# Mutating a minibinder against holo-[acyl-carrier-protein] synthase

The target was holo-[acyl-carrier-protein] synthase from Hydrogenobaculum sp., an enzyme that attaches phosphopantetheine to acyl carrier protein.

Target sequence: MLGIDIIKNIRIAKALERFGYHFLNRVYTEYEINLCKMNVECLSGRFAAKEASIKAFSFLSIRRFSFRDFEVVKSKNGIPELRIKDAYINDFLKAQKLKPFISISHEKEFSVAVCYITKEERIC

Its site was largely helical, with adjoining loops, and mixed aromatic side chains with charged ones, notably arginines.

The starting binder had 68 residues and no reliably modelled position on the target: NIKEAIKEEFREYMEEQAEYAEEEGKDLTPEEIRDAFLLTFGPEWSYSLNYGYIVEEAVQEAAEEYLQ

Modelled complex:
Amino acid sequence: MLGIDIIKNIRIAKALERFGYHFLNRVYTEYEINLCKMNVECLSGRFAAKEASIKAFSFLSIRRFSFRDFEVVKSKNGIPELRIKDAYINDFLKAQKLKPFISISHEKEFSVAVCYITKEERIC
Amino acid sequence: NIKEAIKEEFREYMEEQAEYAEEEGKDLTPEEIRDAFLLTFGPEWSYSLNYGYIVEEAVQEAAEEYLQ
Repeated sequence: MLGIDIIKNIRIAKALERFGYHFLNRVYTEYEINLCKMNVECLSGRFAAKEASIKAFSFLSIRRFSFRDFEVVKSKNGIPELRIKDAYINDFLKAQKLKPFISISHEKEFSVAVCYITKEERIC
Repeated sequence: NIKEAIKEEFREYMEEQAEYAEEEGKDLTPEEIRDAFLLTFGPEWSYSLNYGYIVEEAVQEAAEEYLQ
């Protein structure tokens, strides 16, 4: 299951300028706000990743998904990773042995992200 | 019904943003509020419930009703 999203950073910058915390609190968790502060590129990459996750998870047809169901954290290696904030979604993924992955890239005016959900299978 | 649920969410959103605009001394237009709603709520309705064709219609109707 795959979702992709691309967004112009300026759309995030305008939303932040015009709506402030009302925009931030609607989309991002406290963790993400503390991590990105007011950095538009950081916020835009996470926005794209969360929207890509909504697209990918919608293939499961289990419920409506929200931006705040997903949290983009920074791993110990500095790599963005997707964390699921909802217990039901986490329980479903565990039961189905599914694991989501994200990747984020930036180029000048744009942020792009992908979310890929796959079976958690191991040889051993 | 789904359209009325989206319209109600948008009305609540408009009221919150109107309060915010008044508190901050900002002049937020209905179009700006509509675009922000579509940016932040649109994907949740459009992709999760496959109602993308209804979302823009519901928001437009609710916005017009608000201006009365």

A script chose the mutations, applying each set to the best design so far. All structures and binding outcomes here came from computation rather than measurement.

1. The interface after E9D/L28G/E32I/L49W was predicted to be less stable. Neither this mutant nor the starting design could be placed reliably, so contacts offered no explanation. The starting design was retained.

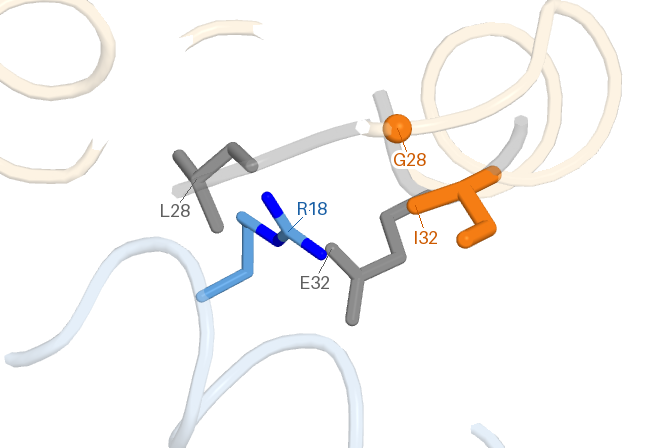
L28G/E32I near target R18, with the old binder laid onto the new pose, old side chains gray, new ones orange and target residues blue. Here and below, any dashes link polar atoms that lie close in one sampled model; some don't hold up in repeat predictions, and the text doesn't count them.

2. Predicted affinity following L39Y/W45Y turned out lower. Both mutations put tyrosine into the binder's second helix, but the binding position remained too uncertain to interpret, and they were dropped.

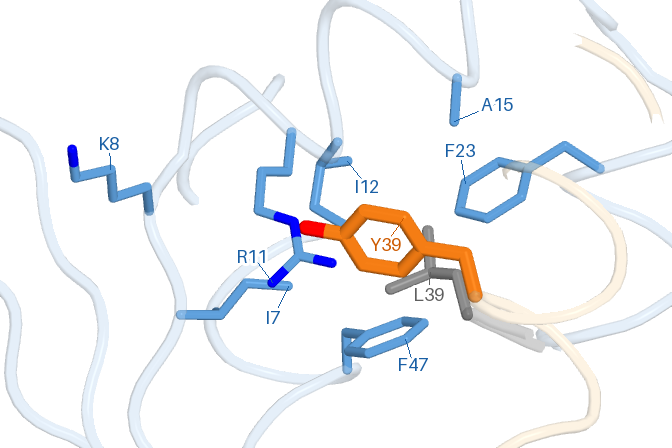
L39Y among target R11, I12, F23 and F47.

3. As far as modelled binding went, S48Q was detrimental. It lengthened a polar side chain on the second helix without settling where the binder sat, leaving the loss unexplained and the starting design in place.

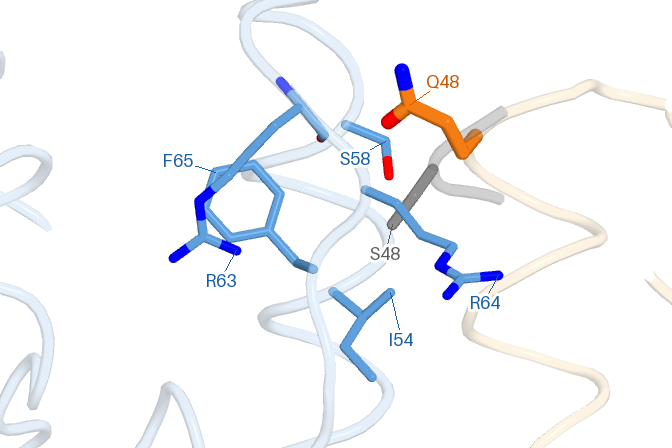
S48Q near target S58, R63, R64 and F65.

4. Introduced into the binder, Q17A gave slightly improved predicted affinity and was kept. The binder now had a credible position, with this first-helix alanine grazing target F19 and H22. Alanine favors helices, which may have helped more than such light contact did.

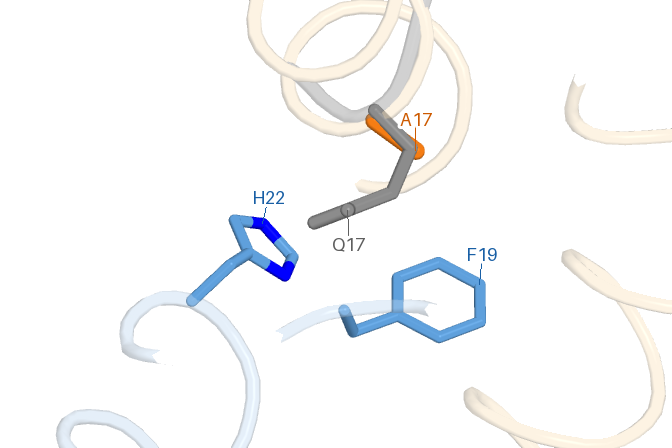
Q17A beside target F19 and H22.

5. Once N1D/F41V was made, the binder was expected to grip more tightly, and both mutations were carried forward. Binder position 1 made no lasting contact. On the second helix, F41 had rested against target R26, whereas valine only brushed R26 and R64. Binder T40 lost its contact with R26, but binder E9 gained a salt bridge to it, and binder E44 a hydrogen bond to target S66.

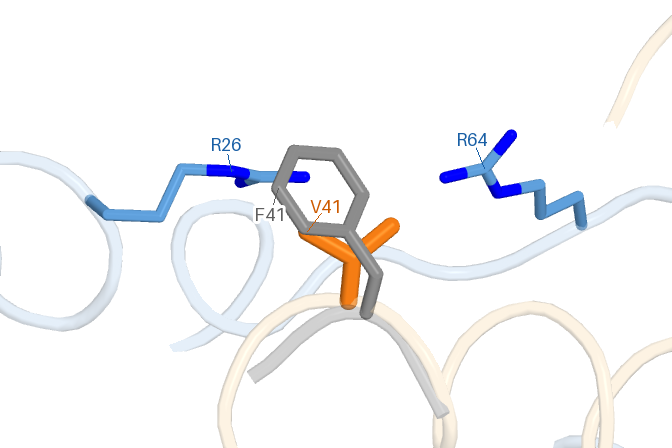
F41V near target R26 and R64.

6. The modelled interface after E9D/L28I/S48Y was more stable, making this the best design so far. Binder D9 kept a salt bridge to target R64 but not R26, and loop residue I28, like leucine, lay against target R18 and F19. Binder Y48 exchanged serine's hydrogen bonds to target S58 and F65 for packing against R63 as well as R64, plausibly because aromatic rings sit well against arginine. Binder Y47 gained a hydrogen bond to target E51 and contact with I54, while binder E44 released target R64 and S66.

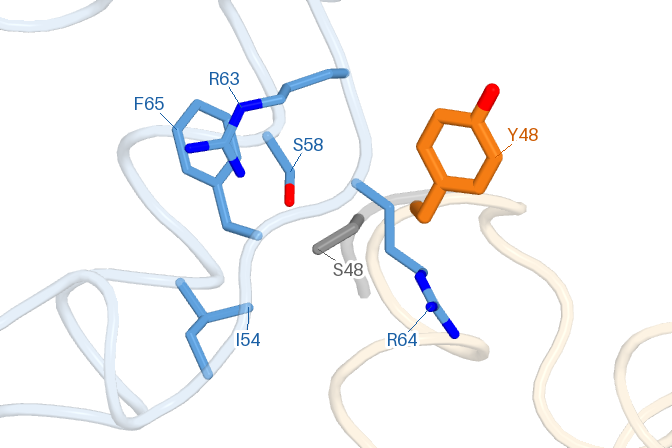
S48Y near target S58, R63, R64 and F65.

7. Computed affinity following M14Y/T29S/G52A/L67A turned out higher, and all four were kept. None of these positions touched the target steadily, before or after. An effect on the binder's own fold was possible, such as alanine steadying the third helix in place of glycine, but no mutation was tested alone.

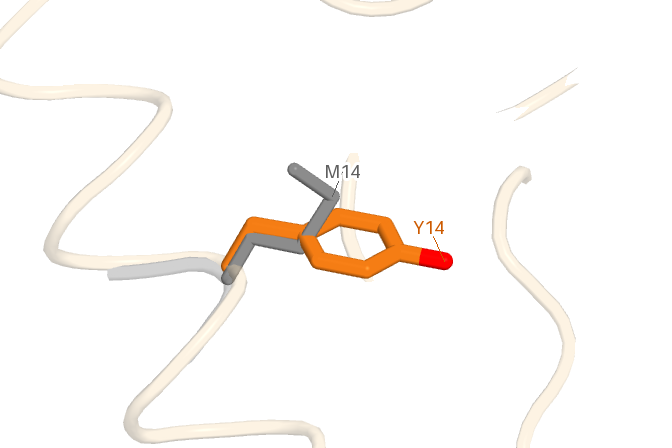
M14Y, with no target residue close enough to draw.

8. For predicted binding, I28L/E32Q/Y48S was strongly detrimental and was discarded. Binder L28 touched target F19 but no longer R18, and uncharged Q32 on the second helix replaced a salt bridge to R18 with simple packing. Serine at binder position 48 lost tyrosine's contacts with target R63 and R64. Two separate patches thus lost contacts together, perhaps explaining the size of the decline.

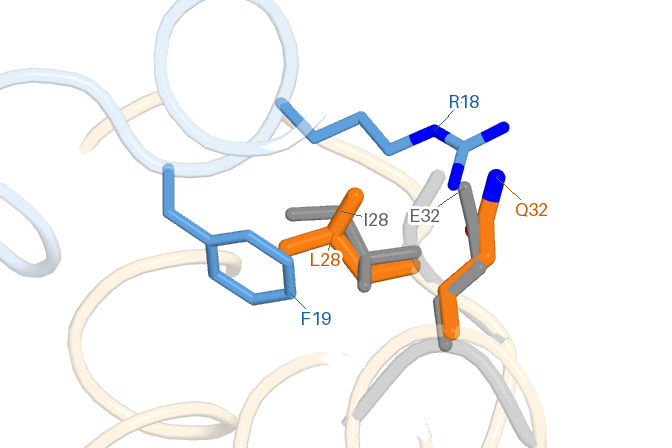
I28L/E32Q beside target R18 and F19.

9. Introducing A18M/I28L/Y48N/A67L compromised predicted affinity, so it was dropped. Binder positions 18 and 67 stayed off the interface, and L28 preserved the loop's packing. Binder N48, however, lost target R63 and R64, while binder D9 lost its salt bridge and Y47 its hydrogen bond to target E51. New contacts from Y47 to target S58 and R64 apparently did not compensate.

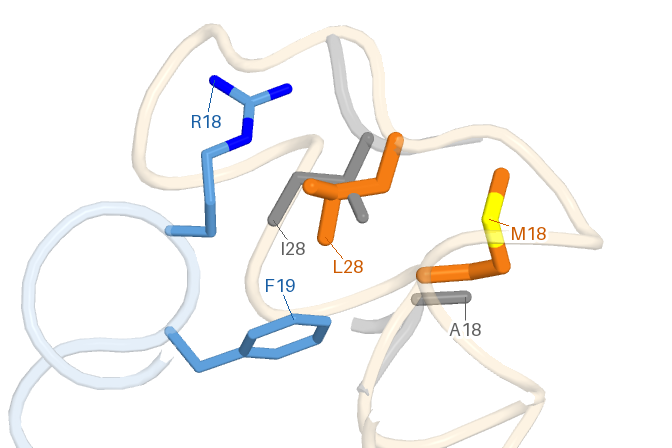
I28L/A18M with target R18 and F19.

10. With K3F/T40V/Y48R, the binder was expected to grip more loosely, and the mutant was set aside. Binder position 3 made no steady contact, and V40 added target R26 to threonine's contacts with F23 and V27. Binder R48 still reached target R64 but put two positive charges together, a plausible penalty. The salt bridge to R64 passed from binder D9 to E44.

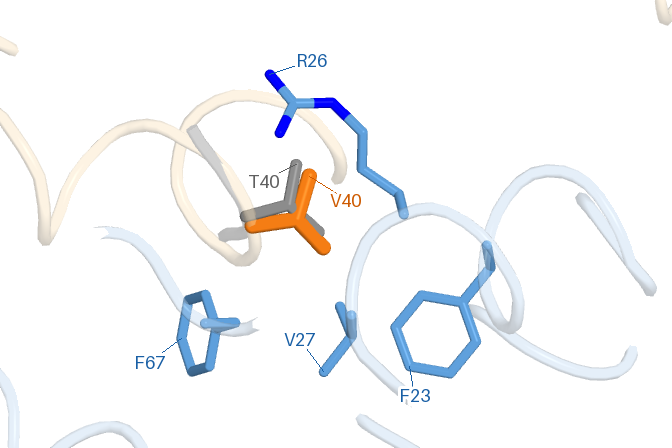
T40V among target F23, R26, V27 and F67.

11. The interface after E32Y was predicted to be about as stable as before, so E32 stayed. Tyrosine gave up the salt bridge to target R18 and lay against R18 and F19, while binder Y20, K26 and D27 lost hydrogen bonds nearby. Aromatic packing may have offset these losses, suggesting that this salt bridge was replaceable.

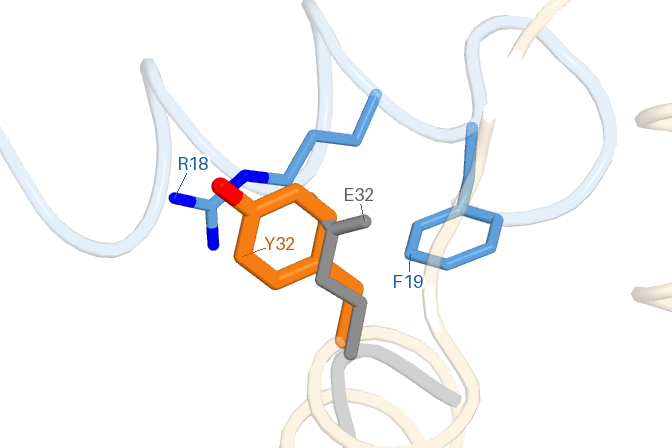
E32Y beside target R18 and F19.

12. Predicted affinity following D1N/T40V/V41F/W45Y turned out far lower, and none was kept. Local changes looked modest: binder N1 made no steady contact, V40 still met target F23 and V27, F41 only grazed target R26, and Y45, like tryptophan, touched target R64. Elsewhere, binder D9 lost its salt bridge, Y20 its bond to target G20, and E44 its packing against target F65. No single mutation could be blamed.

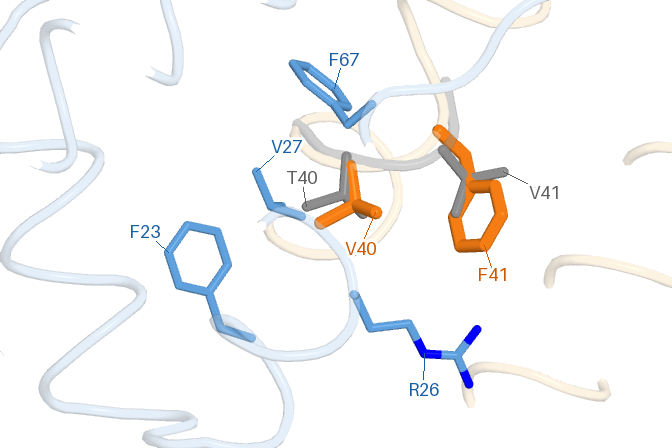
T40V/V41F near target F23, R26, V27 and F67.

13. As far as computed binding went, P30L/E32Q/Y48N was detrimental and was rejected. Binder position 30 remained off the interface, Q32 lost the salt bridge to target R18, and N48 again failed to hold target R63 and R64. Binder D9 also lost its salt bridge. The resemblance to mutants 8 and 9 suggested that Y48 mattered, without isolating it.

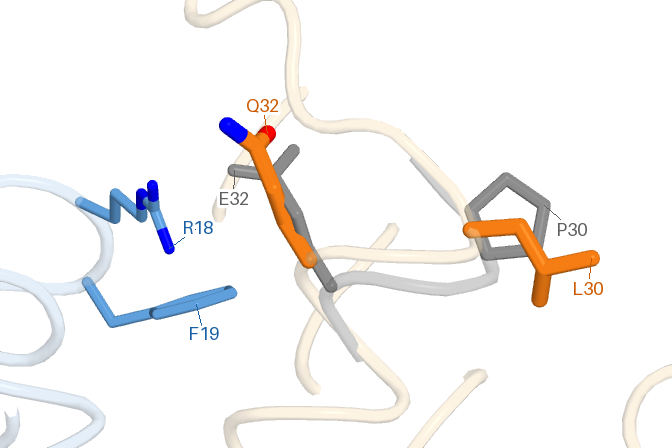
E32Q/P30L near target R18 and F19.

14. Introduced together, E15D/A17R/V41F roughly conserved predicted affinity and was not adopted. Binder D15 made no lasting contact. Binder R17 packed against target F19 and H22 and hydrogen-bonded to H22, but binder Y13 lost its packing there and Y20 its bonds to the target backbone, possibly cancelling the gain. Binder F41 rested on target R26 as valine had, so phenylalanine seemed tolerable in this combination.

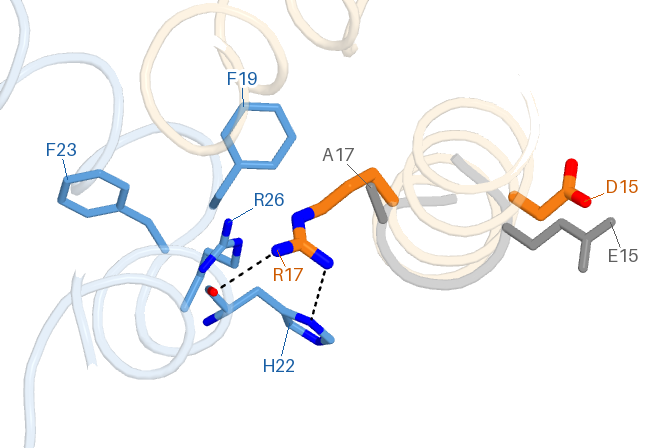
A17R/E15D near target F19, H22, F23 and R26.

15. Once E16L/E44Y/Y47M was made, the binder was expected to grip far more loosely, and the mutant was discarded. It could no longer be placed reliably. Binder E16 had only grazed target H22, whereas binder E44 had lain along target F65, S66 and F67, bonding to the F67 backbone. Binder Y47 had hydrogen-bonded to target E51, which methionine's side chain cannot do, and packed against I54 and K55. The two second-helix mutations were therefore the likelier causes.

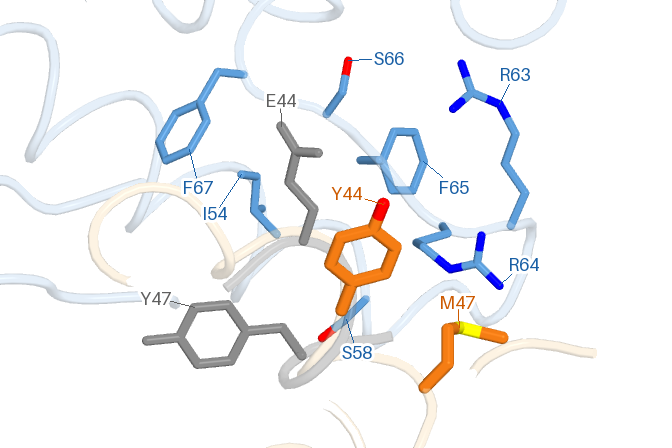
E44Y/Y47M near target I54, F65, S66 and F67.

16. The modelled interface after A17L/Y20H/L39M was slightly less stable, leaving the best design so far unchanged. Binder L17 pressed more fully against target F19 and H22, and M39 reached beyond target F47 to R11, I12 and F23. On the first helix, however, the smaller H20 lost tyrosine's packing against target F19 and its bond to the G20 backbone. Binder I33 also lost F19, and the added packing apparently fell short of compensating.

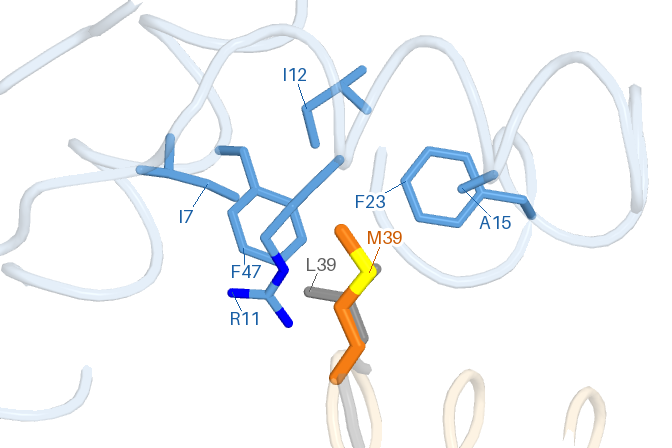
L39M among target R11, I12, F23 and F47.

17. Predicted affinity following N50G/Y51N/V59A turned out higher, and all three were carried forward. Binder positions 50 and 51 lay in a loop and 59 in the third helix, all without steady target contact before or after. Glycine and asparagine often suit turns, but the interface contacts did not explain the gain.

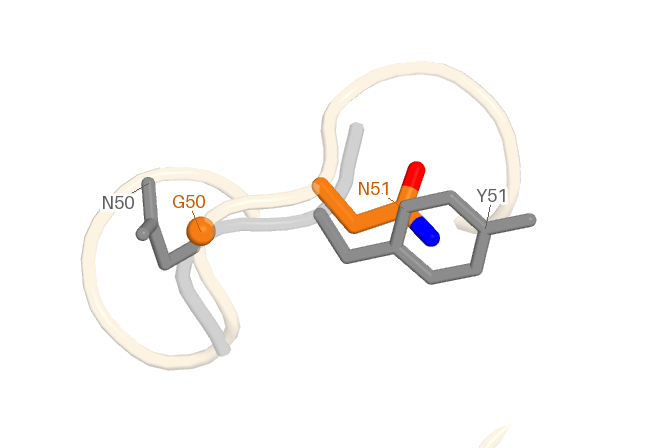
N50G/Y51N, with no target residue near enough to show.

18. For modelled binding, E12R/R34A/Y53E/I54L was roughly neutral and was not kept. These positions spanned all three binder helices, and neither old nor new side chains engaged the target, which may explain why several charge changes mattered so little.

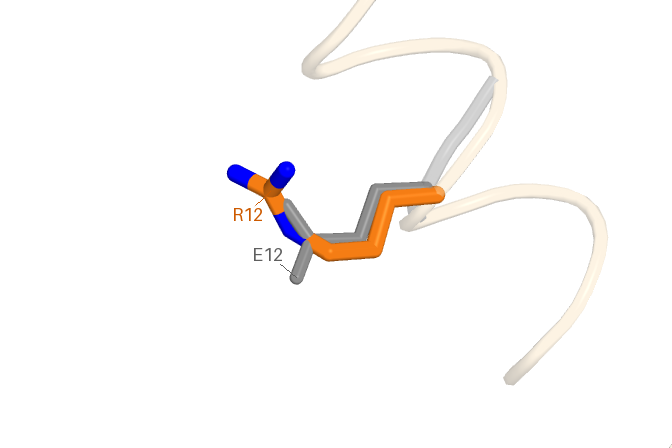
E12R, with no target residue within drawing distance.

19. Introduced into the binder, E12R/L49T/I54L left predicted affinity about the same, and the best design so far stood. Again no mutated position held a target contact, including binder position 49, despite its place next to Y48.

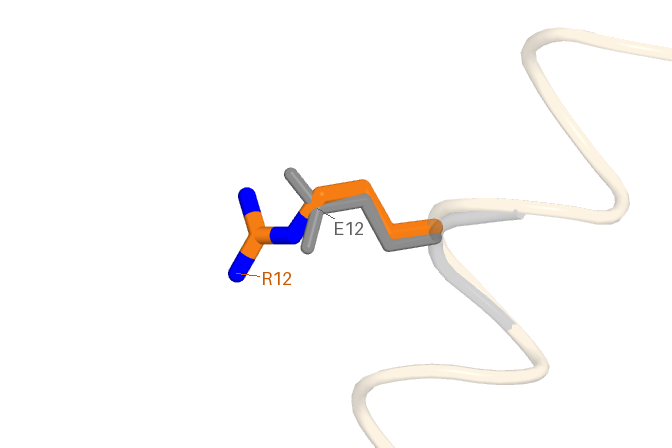
E12R, with no target residue close enough to appear.

The overall best was mutant 17, predicted to bind far better than the starting design, with a confidently modelled interface. It carried N1D/E9D/M14Y/Q17A/L28I/T29S/F41V/S48Y/N50G/Y51N/G52A/V59A/L67A.

Final sequence: DIKEAIKEDFREYYEEAAEYAEEEGKDISPEEIRDAFLLTVGPEWSYYLGNAYIVEEAAQEAAEEYAQ

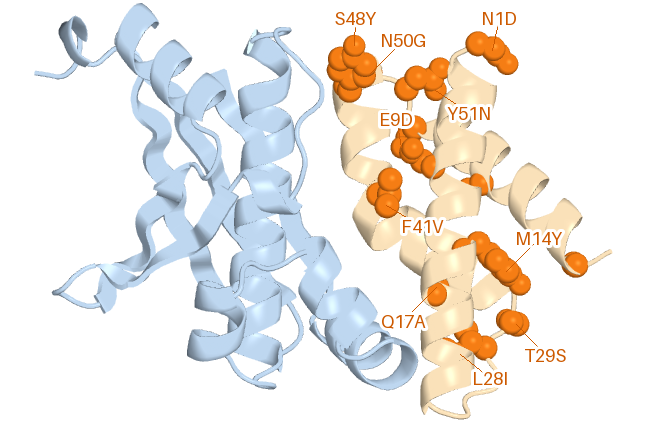
The final complex, with the target pale blue, the binder pale orange and side chains that differ from the start as orange spheres.

The predictions favored a binder whose second helix carried much of the interface. They favored glutamate at 44, which finally paired with target R26 and bonded to the F67 backbone, and tyrosine at 47 against target E51, I54 and K55. Around target R64, they favored aromatic binder residues W45 and Y48, supported by acidic D9. Binder L39, T40 and P43 covered target F47, F23 and F67, respectively.

At the patch formed by target R18, F19 and H22, the favored design supplied nonpolar packing from A17, I28, I33 and A36, rings from Y13 and Y20, and hydrogen bonds from Y20, K26 and D27. Binder position 32 accepted either glutamate or tyrosine.

The predictions disfavored exchanging binder Y48 for a small polar or positive side chain, and replacing E44 and Y47 together. Extra contacts brought no predicted benefit when Y20 lost its own. Because most mutations came in groups, these preferences remained inferences, and gains away from the interface suggested that the binder's own fold also deserved attention.